Researcher: The target is large ribosomal subunit protein uL30, from unclassified Candidatus Heimdallarchaeota, possibly just one domain of it.

Target sequence: MSEDKVNQKAYAIIRLRGTVNRDYNLETTLKLLRLHKPNHCSIYPVNGPLEGMLRKSKDLVTWGEIDADTVEHLLKKRGELPGKQNKLTDEFVKANSEYKGIKDFAKAVASGDAKLTDIPELQPVFRLNPPKKGFKSLKYSTFQGGDLGYRGDEIKSLINRMA

Starting nanobody binder, numbered sequentially: QVQLQESGGGLVQAGGSLRVSCAASGRTLDDYIVAWFRQAPGKEREFLAAMISPGYTEYGDSVRGRFTISRDYAKNSVDLQLDGLRPEDTAVYYCAAVEPGYPINYPENYAYWGQGTQVTVSS

Folding the sequences together gives this model.
Amino acid sequence: MSEDKVNQKAYAIIRLRGTVNRDYNLETTLKLLRLHKPNHCSIYPVNGPLEGMLRKSKDLVTWGEIDADTVEHLLKKRGELPGKQNKLTDEFVKANSEYKGIKDFAKAVASGDAKLTDIPELQPVFRLNPPKKGFKSLKYSTFQGGDLGYRGDEIKSLINRMA
Amino acid sequence: QVQLQESGGGLVQAGGSLRVSCAASGRTLDDYIVAWFRQAPGKEREFLAAMISPGYTEYGDSVRGRFTISRDYAKNSVDLQLDGLRPEDTAVYYCAAVEPGYPINYPENYAYWGQGTQVTVSS
């Protein structure tokens, strides 16, 4: 019995723009990624299908490899449960999953071994602020001096400016 | 919760064509990656095709070039057009759905399954 699942890393993905032409295919792709509004951030294990979805939506999102410390920060600061101001706690994670707390869960998410939806009732997307000091450009990719597309581990600094 | 229902199976002669459909209730198929698998008696479930997102599809090696996955918005379904059918394509054809974040070609990664539709190809 060989289970060749390769969960090596996770991407954090932030939607930066709305769709200009109401492109149904792009909106459906972003809906699949749970990215309904600009400044929303989702986290998924890296695999080929995810990379394909990101390439198709590259003019609307930015993404990169997230680490356990940044996931923990997001979970502690932006993790929401149903109800007004009902924040995620270590006790909730321990009671509702196999994880010992937020830090333990964050490690699994960052390694691609877990998804946000593995915690029942946890909001599966982070609602972030616009970044402190703004964006460079929402018209150009990171390779062109802007903010769109793949940014590697620089996703962590962007998240810290938005959380 | 999404509930999946396959339809369109039947008996067809070799070289023929058939269209199988996967319809959902409870939730829209736009919320999921949707895939087709098949299983012949005594064999493992085999990945055939996935609609990863609109305009982005993937196919198993054994069916590439013969089968076409598509979204039918009028019927609210994800369909698999089966062309150039051969007797070895005889199997139960299953529709499955999963959220993003899993490899698509492993049956154990899919959370929701239909009951299957039988396709039989006679020579």

Modeller: All the structures and outcomes here are computational predictions, assessed at the interface and not measured.

Researcher: Would the I104M variant, in the binder's CDR3, bind more weakly than the starting design, or more strongly?

Modeller: More weakly, the model predicts. A branched side chain becomes a longer, flexible one, but neither design settles into a reliable pose, so contacts cannot explain the difference.

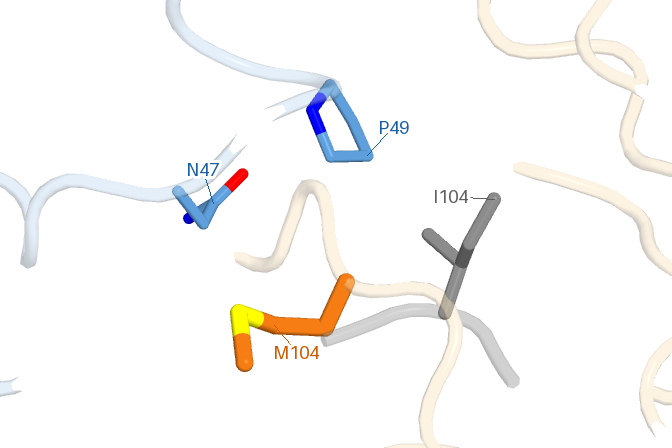
I104M near target N47 and P49, with the old side chain gray, the new one orange and target residues blue. The close-ups each come from a single predicted structure, whose polar contacts are dashed; the text counts only contacts that most of the models share.

Researcher: Is binding lower or higher after Y56F, in CDR2?

Modeller: Predicted to be lower. The ring loses its hydroxyl, but with the binder's placement still uncertain, I cannot tie that to a contact.

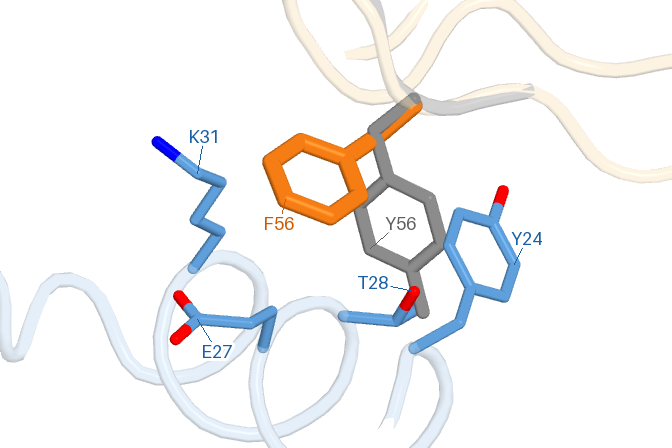
Y56F near target Y24, E27, T28 and K31, with the old binder laid onto the new pose.

Researcher: Does N105T, in CDR3, compromise recognition of the target?

Modeller: No, predicted recognition improves, and a credible pose appears. Binder T105 hydrogen-bonds to target D4 through both backbone and side chain. Threonine's hydroxyl suits a carboxylate, and its branching may steady the loop. This becomes the best design so far.

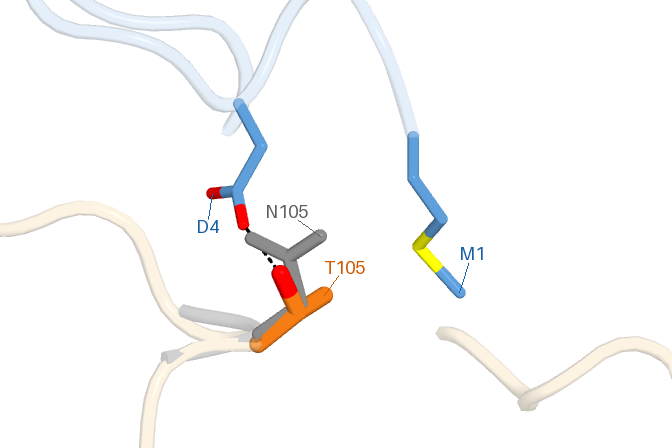
N105T with target M1 and D4.

Researcher: Would adding D31S, in CDR1, weaken or strengthen binding?

Modeller: Weaken it, according to the prediction. Binder D31 forms a salt bridge with target K31, and with serine the pose becomes uncertain. A neutral hydroxyl probably cannot replace that charge pairing.

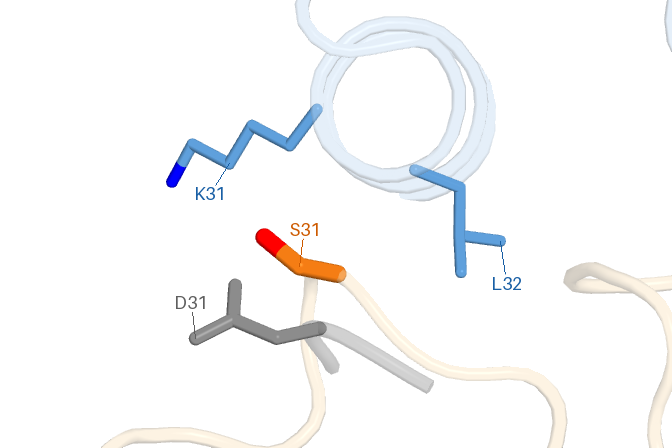
D31S with target K31 and L32.

Researcher: Is binding lower or higher with D31S and Y32F in CDR1, plus Y102S in CDR3?

Modeller: Much lower in the model, with no dependable pose. Beforehand, binder D31 has its salt bridge and Y32 only grazes target L32. Binder Y102 lies against target K115, hydrogen-bonds to it, and makes a backbone hydrogen bond with target N47. The drop exceeds that of D31S alone, suggesting that one or both tyrosine mutations add harm, but I cannot separate them.

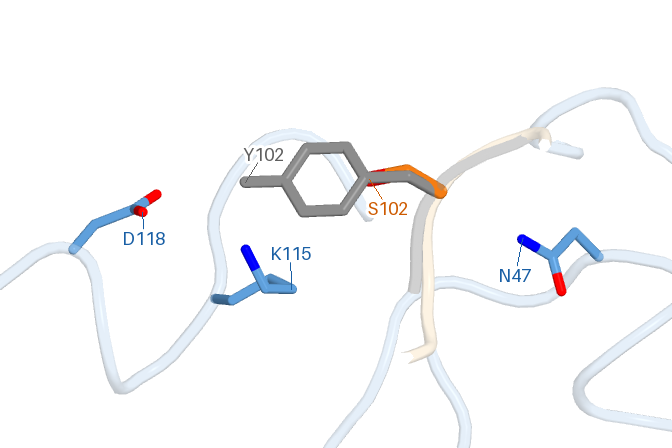
Y102S with target N47, K115 and D118, the variant laid onto the earlier pose.

Researcher: Does I52L, in CDR2, compromise recognition?

Modeller: Yes, predicted recognition suffers badly. Binder I52 nestles against target P49 and M53, while leucine leaves the placement unresolved. The two are equally large and both hydrophobic, so this patch seems sensitive to where the side chain branches.

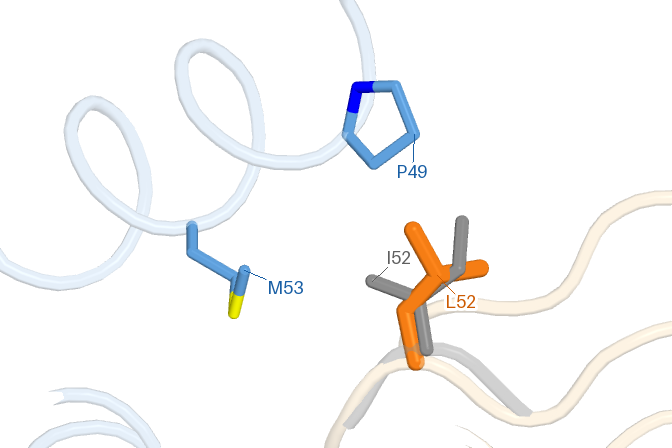
I52L with target P49 and M53, the variant laid onto the earlier pose.

Researcher: Would P100V, in CDR3, bind more weakly than the best design so far, or more strongly?

Modeller: Much more strongly, by the prediction. Valine meets the same largely hydrophobic target patch as proline: L32, Y44 and M53. Elsewhere, binder S53 now rests against target M53, and binder G55 gains a backbone hydrogen bond to target K56. Binder Y102 loses its hydrogen bond to target K115, and binder P103 its packing with target V6. Removing proline's backbone constraint may let the loops seat better while keeping the nonpolar contact. V100 joins T105 in the best design so far.

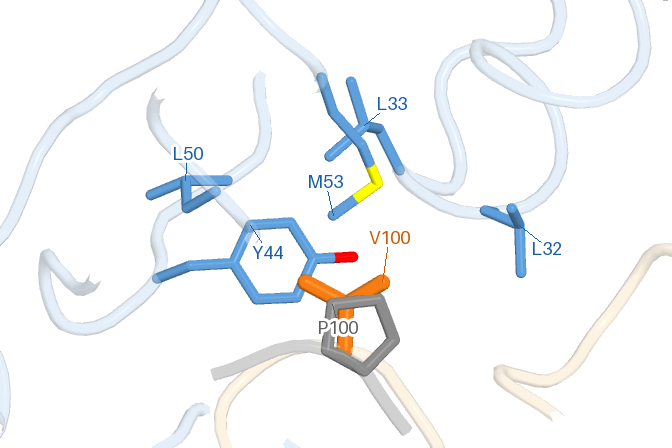
P100V with target L32, L33, Y44, L50 and M53.

Researcher: Is binding lower or higher after I52M?

Modeller: Far lower, as modelled. Binder I52 still sits against target P49 and M53, and methionine gives no trustworthy pose. As with leucine, being hydrophobic is not enough, which suggests that isoleucine's compact shape, branched near the backbone, is what fits.

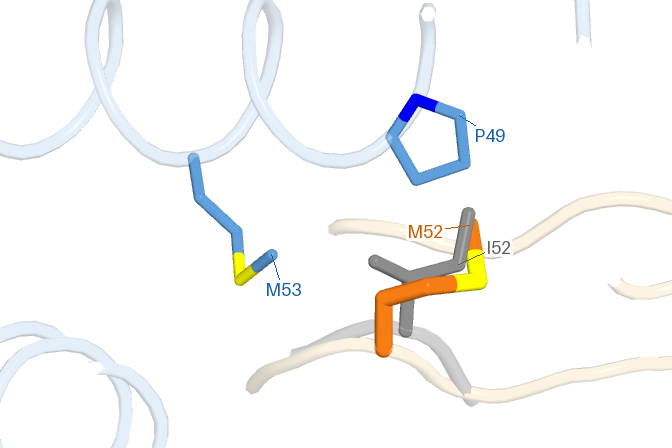
I52M with target P49 and M53, the variant laid onto the earlier pose.

Researcher: Does E99Y, in CDR3, compromise recognition?

Modeller: Yes, severely, in the prediction. Binder E99 makes a salt bridge with target R34 and both touches and hydrogen-bonds to target T117. With tyrosine, the pose is no longer defined. A bulky neutral ring is probably a poor substitute for a carboxylate serving two partners.

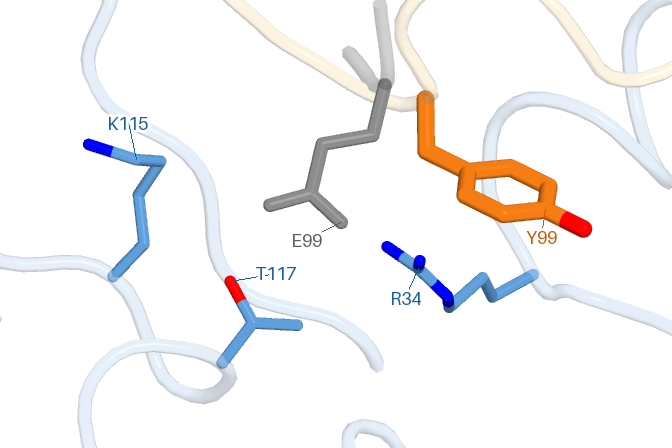
E99Y with target R34, K115 and T117, the variant laid onto the earlier pose.

Researcher: Would P54N, in CDR2, make a weaker binder or a stronger one?

Modeller: A much weaker one is expected. Binder P54 lies against N25 and T28 on a target helix. Asparagine could in principle hydrogen-bond to them, yet no convincing pose emerges. Proline's ring may supply both a snug surface and a useful bend in the loop.

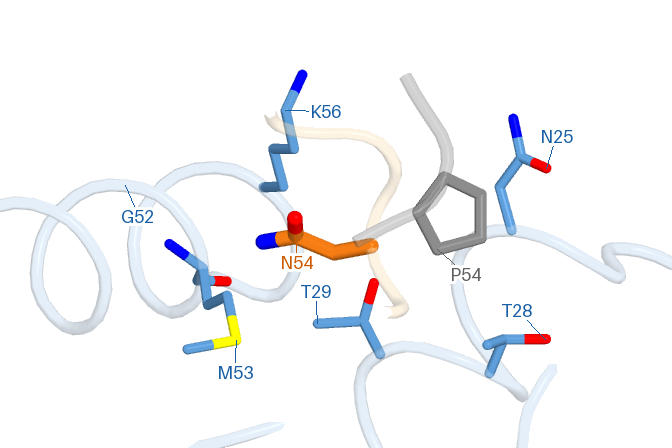
P54N with target N25, T28, T29, G52, M53 and K56, the variant laid onto the earlier pose.

Researcher: Is binding lower or higher after D30S, in CDR1?

Modeller: Computed binding is much lower, and the pose becomes unreliable. Binder D30 leans on target T28 and K31. Serine offers less surface and removes a negative charge near that lysine. Either could matter, although D30 shows no salt bridge.

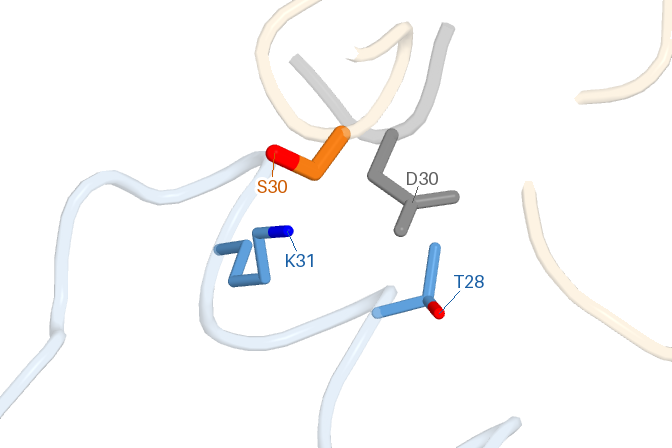
D30S with target T28 and K31, the variant laid onto the earlier pose.

Researcher: Does E58S, in CDR2, compromise recognition?

Modeller: Yes, predicted recognition falls sharply, and the binder has no settled position. Binder E58 merely brushes target M1, so its contacts do not account for a loss this large.

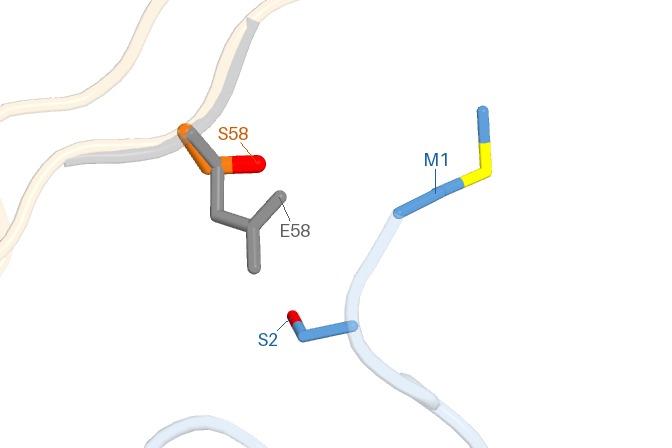
E58S with target M1 and S2, the variant laid onto the earlier pose.

Researcher: Would E58Q bind more weakly or more strongly than the best design so far?

Modeller: Far more weakly, the model says, again without a firm pose. Glutamine keeps glutamate's reach but drops its charge. Together with serine, that points to the negative charge, though the faint contact with target M1 does not show why.

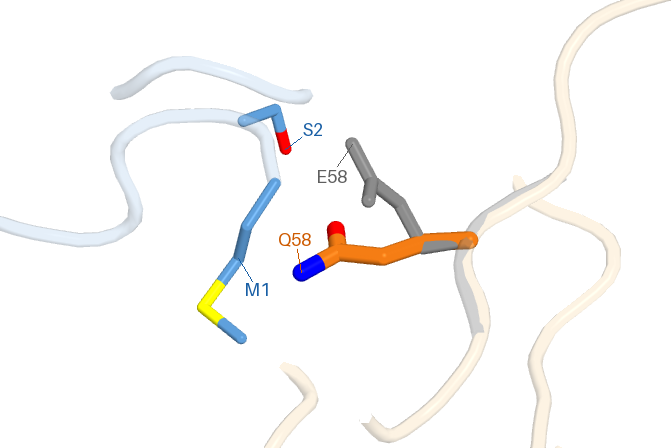
E58Q with target M1 and S2, the variant laid onto the earlier pose.

Researcher: Is binding lower or higher after P103K, in CDR3?

Modeller: Neither; it is predicted to be essentially the same. Binder P103 skims target D4 and N47, and lysine skims only N47, forming no salt bridge with D4. Such a peripheral position may simply have room for either. The best design so far keeps proline.

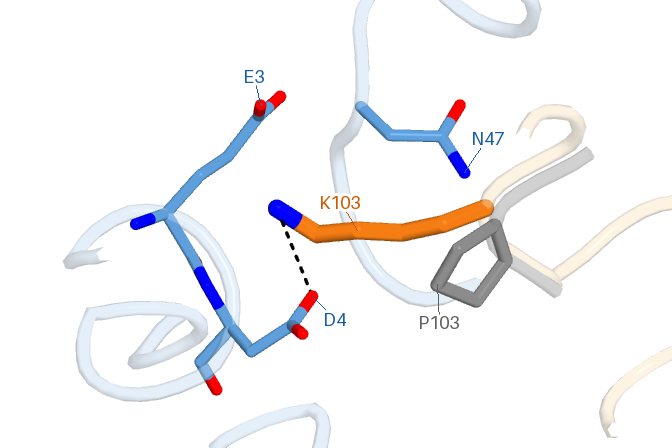
P103K with target E3, D4 and N47.

Researcher: Does G55L in CDR2, together with V98I and Y106E in CDR3, compromise recognition?

Modeller: No, modelled recognition improves. Binder G55 has a backbone hydrogen bond to target K56, whereas L55 packs against target N25, L26 and K56. Binder position 98 makes no lasting target contact with either residue, and position 106 only grazes target D4 before and after.

Elsewhere, binder S53 gains a hydrogen bond to target T29, binder framework residue Y73 gains one to target N25, and binder T105 presses against target D4. Binder Y56 loses its hydrogen bond to the backbone of target G48 and its packing with target K56. Leucine adding nonpolar surface where glycine has none is a plausible contributor, but no variant isolates it. All three mutations carry forward.

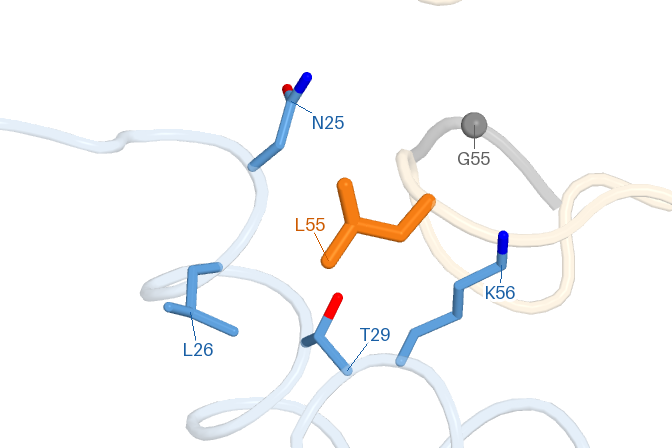
G55L with target N25, L26, T29 and K56.

Researcher: Would Y102L, in CDR3, weaken or strengthen binding?

Modeller: It is predicted to weaken it greatly, leaving the pose in doubt. Binder Y102 lies along target K115. A flat aromatic ring suits lysine's long side chain, and leucine probably cannot offer the same surface. That also fits the earlier variant containing Y102S, though it carries other mutations.

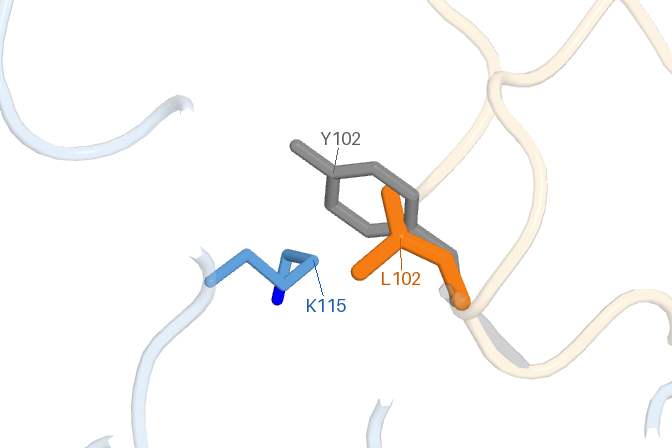
Y102L with target K115, the variant laid onto the earlier pose.

Researcher: Is binding lower or higher after G101L, in CDR3?

Modeller: Much lower in the prediction, with no clear pose. Binder G101 lightly touches target Y44, P45 and K115. Leucine may crowd those residues, or the loop may need a backbone shape that glycine adopts more easily.

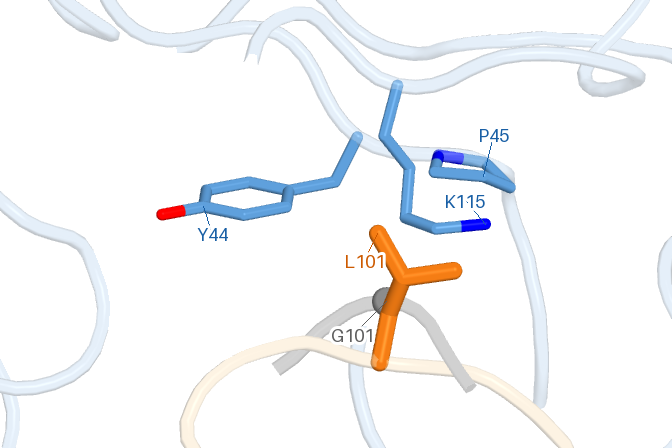
G101L with target Y44, P45 and K115, the variant laid onto the earlier pose.

Researcher: Which design is best overall?

Modeller: The one carrying G55L, V98I, P100V, N105T and Y106E. It is predicted to bind far better than the start, with a confidently modelled interface.

Its sequence is: QVQLQESGGGLVQAGGSLRVSCAASGRTLDDYIVAWFRQAPGKEREFLAAMISPLYTEYGDSVRGRFTISRDYAKNSVDLQLDGLRPEDTAVYYCAAIEVGYPITEPENYAYWGQGTQVTVSS

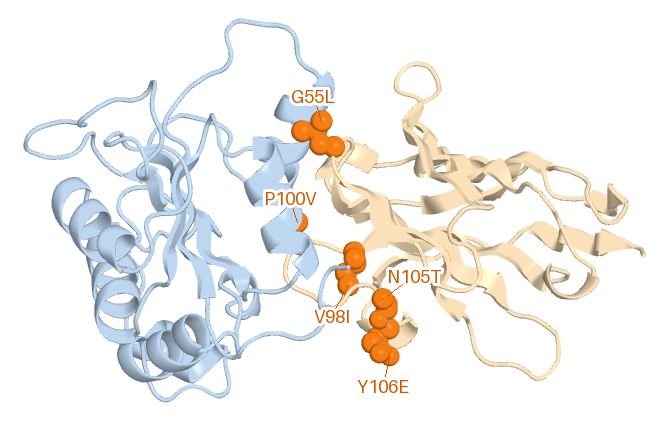
The whole final complex, target pale blue and binder pale orange, with side chains that differ from the start as orange spheres.

Researcher: What does this target want from a binder?

Modeller: The predictions favor closely fitting nonpolar side chains: binder I52 against target P49 and M53, V100 against target L32, Y44 and M53, and P54 against target N25 and T28. Binder L55 extends that surface toward target L26 and K56, though its own contribution is uncertain.

They also favor acidic binder residues: D31 paired with target K31, E99 with target R34, D30 beside target T28, and E58, which in the final model hydrogen-bonds to target S2. Binder T105 and the backbone of I104 hydrogen-bond to target D4, binder S53 to target T29, and binder Y73 to target N25. An aromatic residue at binder position 102 suits target K115, while position 103 tolerates proline or lysine.

The predictions argue against neutralizing those acids, adding bulk at binder G101, or replacing the rings of binder P54 and Y102. At binder I52, even leucine and methionine are best avoided, since shape appears to matter as well as hydrophobicity.